Student: The target is the periplasmic divalent cation tolerance protein from Xanthobacteraceae: MDLKLVYSTFPSVASAEAVARTVVAERLAACANILPTMISVYAWQGVMERADEVVLLLKTTATCAADLMARVKAEHPYEVPAIVLIPLAGADSDFAAWVGAQTRPGGLPRG

The starting nanobody, numbered sequentially, is: EVQLVESGGGLVQAGGSLRLSCVASGITLGGNSNAWYRQPPGNERDWVATIYGDLELYADSVKGRFTVSRDNAKNTLYLQMNSLEPEDTATYYCWDQASRIWGQGTLVTVSS

Structure prediction before any mutation:
């Protein structure tokens, strides 16, 4: 089982949770973790900016990862959102099996 | 009407190569997730490869042998299959995530 994390950032918990519920319900991700407070630091028009944002972490499989990223982008409130794929060196075998059981690759029917 | 039409399948000897095509109509490929799946005789449909922007992901069984690509000008998804093995024998299907549709499939038979 080849597990992946998808990382994305959001302007609010409400927007992150809406996307999380969608992708979990569609079985593109097994579960979502929402970290309700994060400080973004970035340069904008030559000025260092600071913003409060929310982190969404999605647990999925290699099979579902690209479909998941595409779905997150489609529902994302930002025009150019941060959506990145994080490869994993490994995972606990029982957890990996659970993730595989919760996800459905490419819209395939599951028994 | 949205359609995905696969072609390029056929009979090939082990060690050979084939290039599959999937032409889309009614939608524009690109900017979304597109994939190849395959269904071996008597088995379930298995994931092969996915392309999303510049990201390419492959099943372990095909890594290093198969390459997925997309030509946006031709609205076509490709699968280059090299070093084919008898275990690659299957009907190959194209998938579009945005429209959630499948193609009708193209049969690949790899003889030993």
């Amino acid at each position: 089982m080849d597990l992946k994390l998808v990382y994305s950032t959001f302007p609010s918990v409400a927007s992150a949770e809406a996307v999380a519920r969608t992708v979990v319900a569609e079985r593109l991700a097994a579960c979502a973790n929402i970290l309700p407070t994060m400080i973004s630091v970035y340069a904008w028009q030559g000025v260092m900016e600071r913003a409060d944002e929310v982190v969404l972490l999605l647990k999925t499989t290699a099979t579902c990862a690209a479909d998941l990223m595409a779905r997150v982008k489609a529902e994302h409130p930002y025009e150019v959102p941060a959506i990145v794929l994080i490869p994993l060196a490994g995972a606990d075998s029982d957890f990996a099996a659970w993730v595989g059981a919760q996800t459905r690759p490419g819209g395939l029917p599951r028994g | 009407e949205v359609q995905l039409v696969e072609s390029g399948g056929g009979l090939v000897q082990a060690g050979g190569s084939l290039r599959l095509s999937c032409v889309a109509s009614g939608i524009t490929l690109g900017g979304n997730s597109n994939a190849w799946y395959r269904q071996p005789p008597g088995n379930e449909r298995d994931w092969v490869a996915t392309i999303y922007g510049d990201l390419e992901l492959y099943a372990d069984s095909v890594k290093g042998r198969f390459t997925v690509s997309r030509d946006n000008a031709k609205n076509t998804l490709y699968l280059q299959m090299n070093s084919l093995e008898p275990e690659d024998t299957a009907t190959y299907y194209c998938w579009d995530q945005a429209s959630r549709i499948w193609g009708q499939g193209t049969l690949v038979t790899v003889s030993s």

Tutor: Every structure and every effect on binding we discuss is predicted by computation, not measured.

Student: What happens when the nanobody takes N32I, L57I and W95S?

Tutor: Predicted binding is greatly reduced, and the mutant has no reliable placement on the target. In the starting design, W95 in CDR3 hydrogen-bonds to the target's D67 and lies against its G106 and G107. L57 in CDR2 rests on target L85, while N32 in CDR1 only grazes target A70. Losing the big tryptophan ring is a plausible cause, but the three mutations cannot be separated. The starting design remains the baseline.

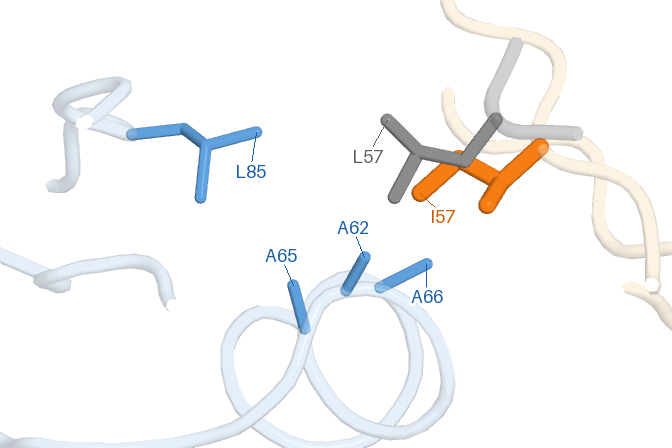
L57I near target A62, A65, A66 and L85, with the old side chain in gray, the new one in orange and target residues in blue. Each close-up shows one of several predicted models, with close polar atoms joined by dashes; the text goes by what most predictions agree on, which may be fewer bonds.

Student: What about T50F, Y52D and Q97Y?

Tutor: The modelled interface deteriorates sharply, leaving no credible complex. In the baseline's CDR2, T50 touches target A66 and Y52 covers A66, M69 and A70, while Q97 in CDR3 meets target D67. Aspartate may suit that nonpolar helical surface poorly, or the new rings may crowd it. None is kept.

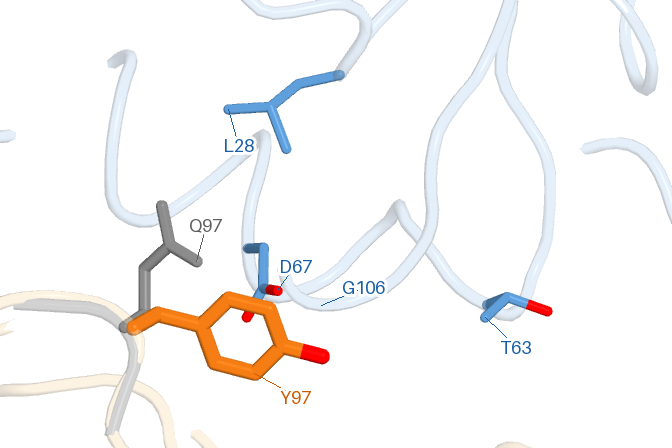
Q97Y laid onto the earlier design's pose, with target L28, T63, D67 and G106.

Student: How do E56K and Q97M fare?

Tutor: This mutant is predicted to bind much more tightly and becomes the baseline. Where Q97 touched only target D67, M97 also reaches L28 and R71. A flexible, nonpolar side chain plausibly suits the leucine and the hydrocarbon stretch of the arginine. Position 56 in CDR2 has no lasting target contact before or after, but its charge reversal may contribute too.

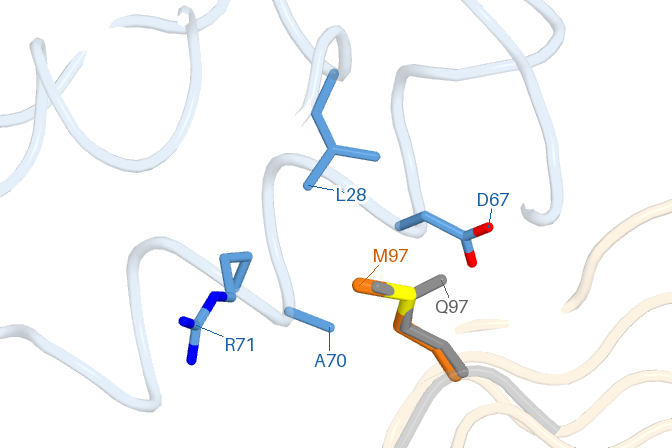
Q97M beside target L28, D67, A70 and R71.

Student: And N32Q on that baseline?

Tutor: It is predicted to diminish binding greatly. The longer glutamine makes fuller contact with target A70, and the nanobody's K63 gains a salt bridge to target D2. However, the framework residues Y37, R45 and W102 all lose contact with target L108. The local gain seems to come at a cost elsewhere, so N32 stays.

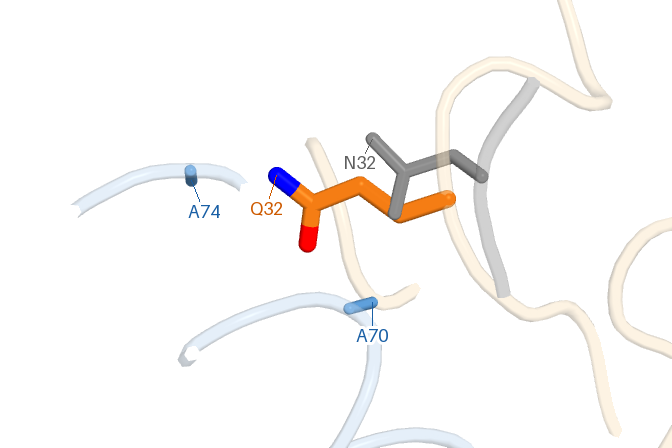
N32Q with target A70 and A74.

Student: What do S33H and Y52R do together?

Tutor: Predicted binding falls steeply, and no trustworthy arrangement emerges. S33 in CDR1 sits against target A66 and D67, hydrogen-bonding to both the side chain and backbone of D67. Histidine may be too bulky there, and arginine replaces the ring covering A66, M69 and A70 with a charged chain. Either could be responsible, and both are dropped.

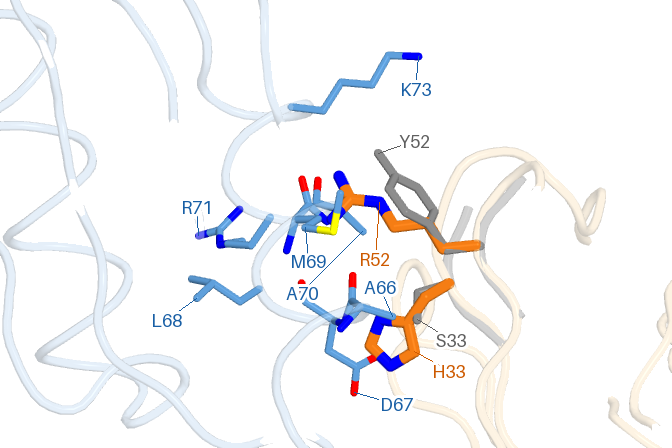
Y52R and S33H laid onto the earlier design's pose, with target residues including A66, D67, M69 and A70.

Student: What does M97F do?

Tutor: Predicted binding is improved, and F97 joins the baseline. Phenylalanine keeps methionine's contacts with target L28, D67 and R71 and adds A70. The salt bridge from nanobody K63 to target D2 appears here as well. As the only mutation, M97F earns the credit, probably because a broad, flat ring covers this patch more fully.

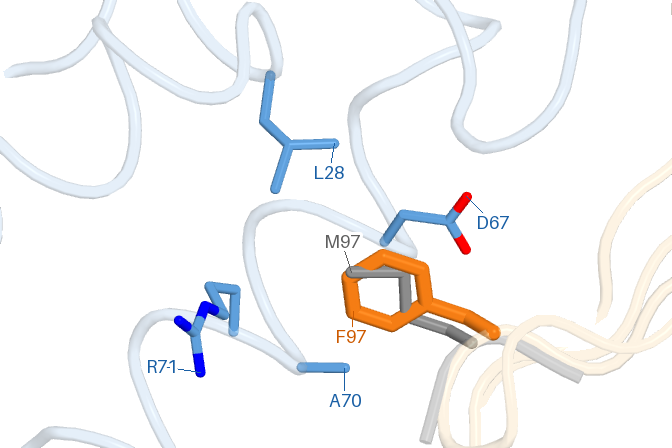
M97F beside target L28, D67, A70 and R71.

Student: How about L55W with R100G?

Tutor: The mutant is predicted to bind far more weakly and has no dependable bound position. L55 in CDR2 rests on target L85, where tryptophan may not fit. R100 in CDR3 lies near the target's R71, so glycine removes a possible repulsion, but it may also loosen the loop. The cause is unresolved, and the baseline stands.

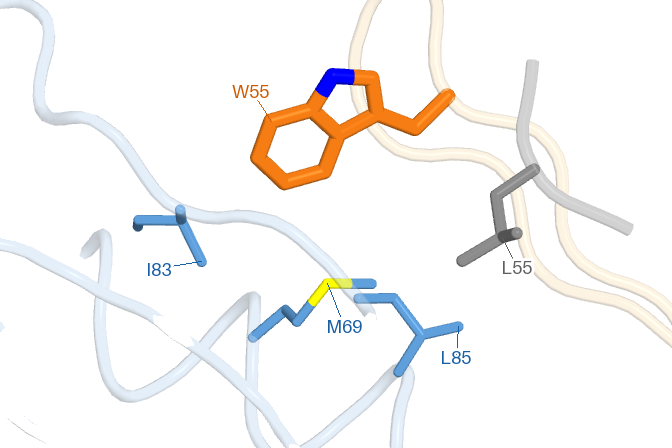
L55W with target M69, I83 and L85.

Student: And L57W alone?

Tutor: The modelled interface deteriorates badly, with no convincing complex left. Leucine made a nonpolar contact with target L85. Tryptophan is also hydrophobic but much larger, which suggests that shape matters here. The earlier isoleucine mutant is consistent with that, though it carried other mutations. L57 stays.

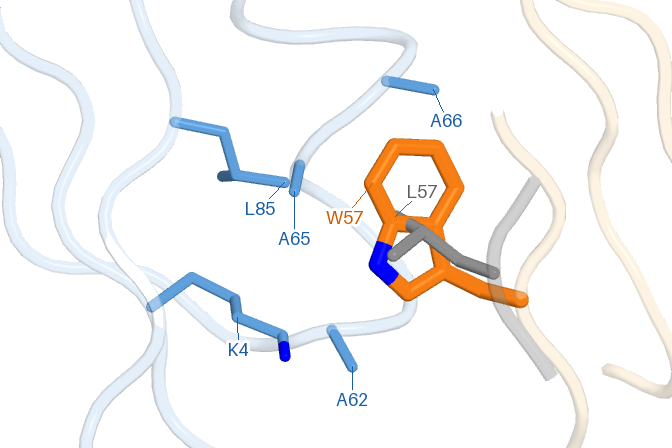
L57W among target K4, A62, A65, A66 and L85.

Student: What is the effect of S99A?

Tutor: Predicted binding is essentially unchanged. Neither serine nor alanine at this CDR3 position keeps up any contact with the target, so the hydroxyl seems dispensable. The baseline retains serine.

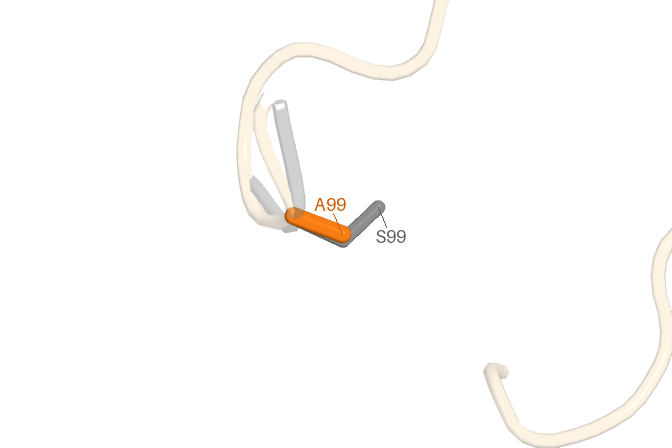
S99A, with no target residue close enough to be drawn.

Student: What about S33K?

Tutor: Predicted binding is heavily reduced, and the nanobody cannot be placed reliably. Lysine might seem a natural partner for target D67, but serine already hydrogen-bonds to it while tucked against A66. There is probably too little room for a long side chain, so S33 is kept.

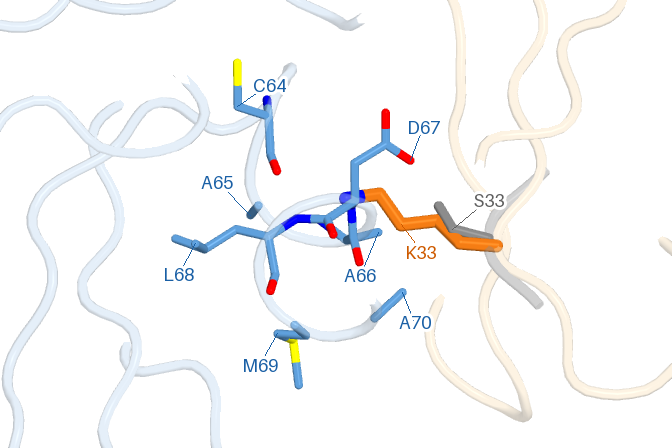
S33K laid onto the earlier design's pose, with target residues including A66, D67 and A70.

Student: What do S33D and F97Y give?

Tutor: Together they are predicted to diminish binding sharply, and no credible complex forms. Aspartate would put a negative charge beside target D67, in place of serine's hydrogen bond. Tyrosine adds a hydroxyl to the ring lying on target L28, D67, A70 and R71. Repulsion is a reasonable suspect, but tyrosine's share is unknown. Neither is adopted.

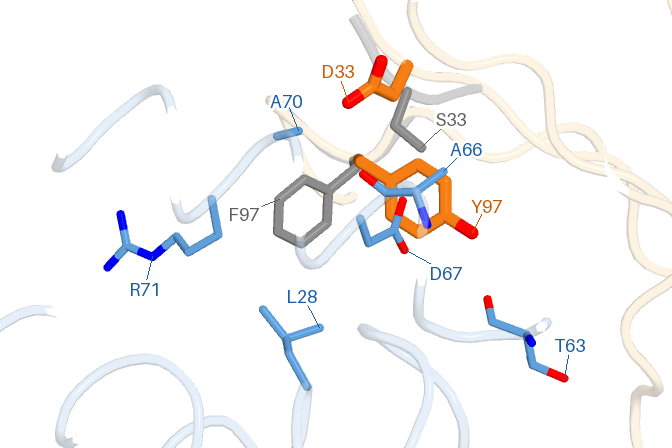
F97Y and S33D laid onto the earlier design's pose, with target residues including L28, A66, D67 and R71.

Student: And S33R, L55V and F97I?

Tutor: This mutant is predicted to bind much more weakly, with its placement left uncertain. Arginine is far larger than the serine beside target D67, valine has less reach toward target L85, and isoleucine lacks the ring that spanned L28 and R71. Any of these could matter, and the baseline stays.

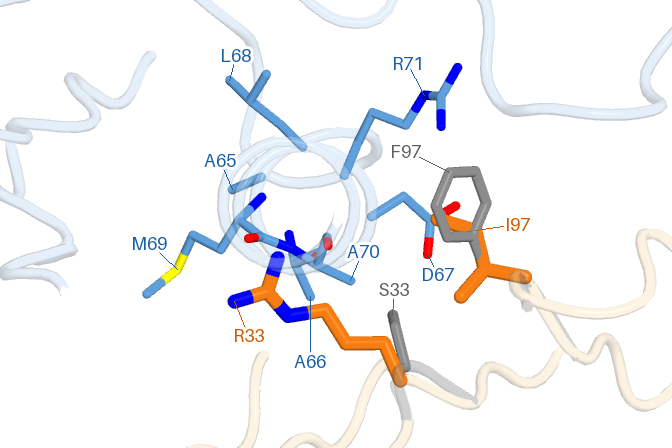
S33R and F97I laid onto the earlier design's pose, with target residues including A66, D67, A70 and R71.

Student: How do S33E, L55F and F97K compare with the baseline?

Tutor: The modelled interface deteriorates severely, and no reliable arrangement remains. Glutamate would bring bulk and like charge to target D67, lysine would put a positive charge near target R71, and phenylalanine enlarges the side chain facing L85. These are possible causes only, and all three mutations are discarded.

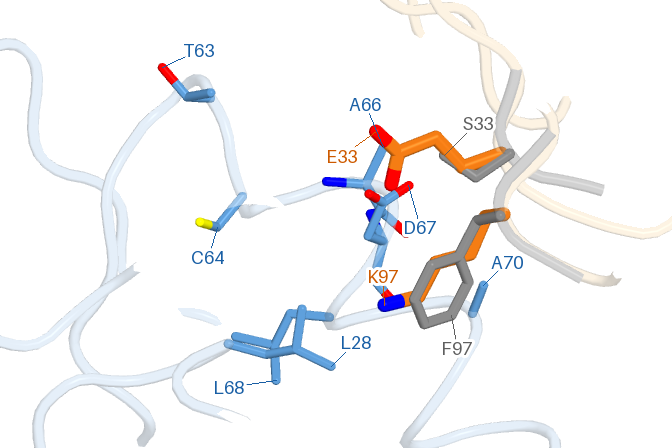
F97K and S33E laid onto the earlier design's pose, with target residues including L28, A66, D67 and A70.

Student: What does Y52R do by itself?

Tutor: Predicted binding is greatly reduced even without S33H, and there is no well-defined complex. Tyrosine covered target A66, M69 and A70. The likely lesson, which also fits the earlier aspartate mutant, is that this nonpolar patch suits a ring better than a charged group. Y52 remains.

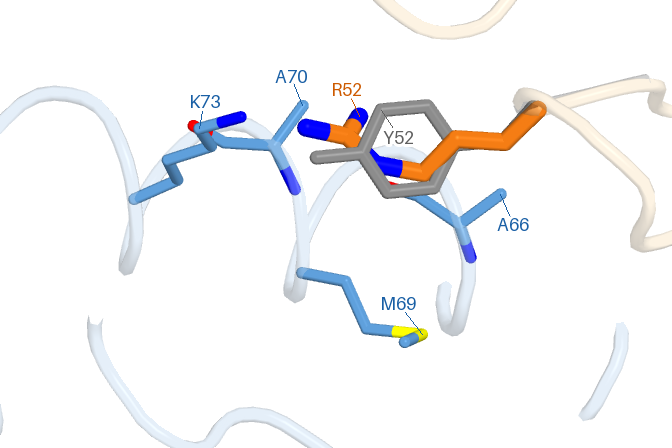
Y52R laid onto the earlier design's pose, with target A66, M69, A70 and K73.

Student: What about G30K, K56I and S99A?

Tutor: The trio is predicted to boost binding, and all three enter the baseline. None of these positions, in CDR1, CDR2 and CDR3 respectively, holds a target contact before or after. Elsewhere, nanobody Y37 gains target T63 and L55 gains A66, while T50 loses A66 and the salt bridge from K63 to target D2 disappears. S99A alone made little difference, which points toward the other mutations or the combination, but the contacts do not clearly explain the gain.

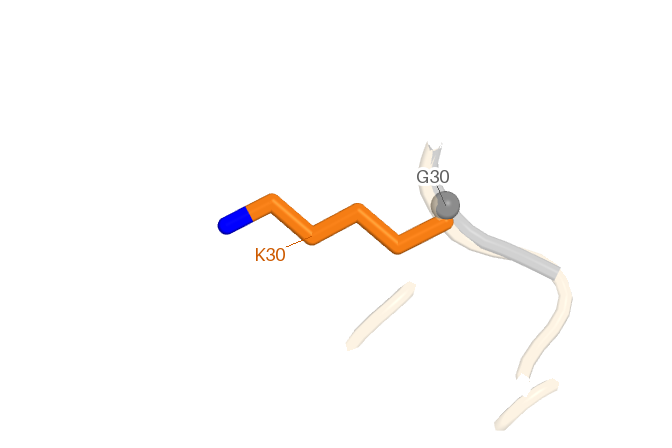
G30K, with no target residue close enough to be drawn.

Student: And K30E, I56E and F97L?

Tutor: Predicted binding drops a long way. L97 touches only target D67, giving up phenylalanine's reach to L28, A70 and R71. Nanobody S33 and Y52 lose their packing against target A66, and Y37 loses T63. T50 regains A66 and R100 forms a salt bridge with target E26, apparently without compensating. The smaller side chain at 97 is a plausible cause, although the glutamates could matter despite having no lasting target contact. The baseline holds.

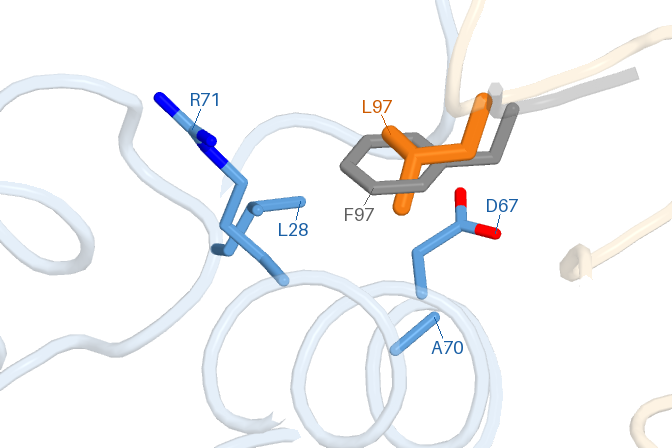
F97L beside target L28, D67, A70 and R71.

Student: What does S33K do on this baseline?

Tutor: It is again predicted to bind far more weakly, with no dependable placement. Serine here lies against target A66 and hydrogen-bonds to the side chain and backbone of D67. Seeing the same result in a different background supports the idea of a tight space, so serine stays.

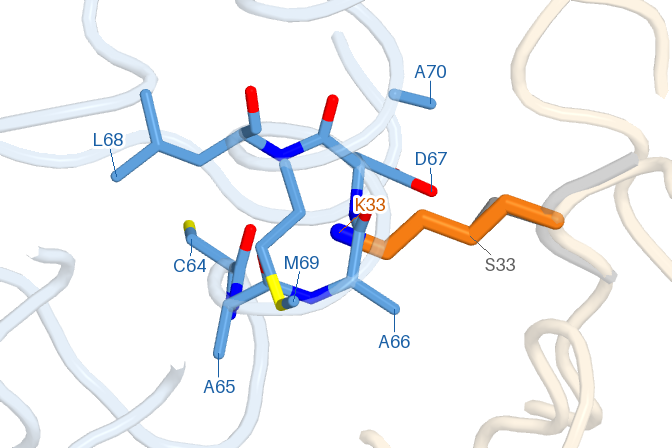
S33K laid onto the earlier design's pose, with target residues including A66, D67 and A70.

Student: Which design comes out best overall?

Tutor: The one that differs from the start by G30K, E56I, Q97F and S99A. It is predicted to bind much more tightly than the starting nanobody, and its interface is modelled with confidence. Its sequence is: EVQLVESGGGLVQAGGSLRLSCVASGITLKGNSNAWYRQPPGNERDWVATIYGDLILYADSVKGRFTVSRDNAKNTLYLQMNSLEPEDTATYYCWDFAARIWGQGTLVTVSS

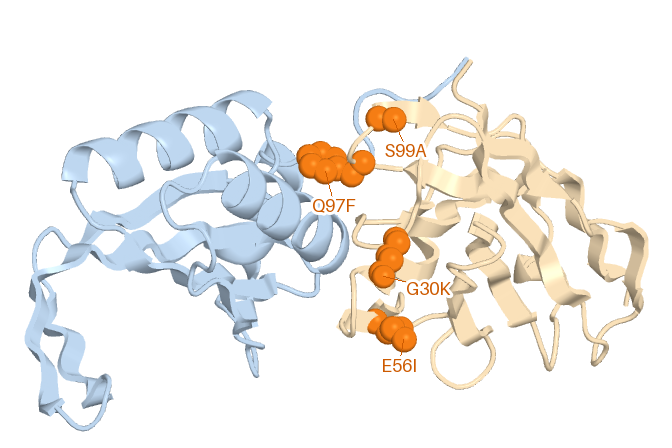
The whole final complex, with the target in pale blue, the nanobody in pale orange and side chains that differ from the start as orange spheres.

Student: So what does this target want from a binder?

Tutor: The predictions favor close coverage of its helical surface around A66, D67 and A70. On the nanobody, that means a small hydrogen-bonding serine at 33 and a tryptophan at 95, both engaging target D67. It also means tyrosine at 52 over A66, M69 and A70, and phenylalanine at 97 across L28, D67, A70 and R71. Leucines at 55 and 57 meet target L85. In the framework, W47 covers target A62 and T63, while Y37 and W102 meet the loop around G106, with Y37 hydrogen-bonding to its backbone.

The predictions argue against larger or charged residues at 33, charge at 52, tryptophan at 57 and glutamine at 32. The evidence is firmest for S33K, Y52R, L57W and N32Q, each made alone, and weaker for 55 and 95, which change only alongside other positions. A new salt bridge is no guarantee of tighter predicted binding, whereas the clearest single gain comes from a nonpolar ring at 97.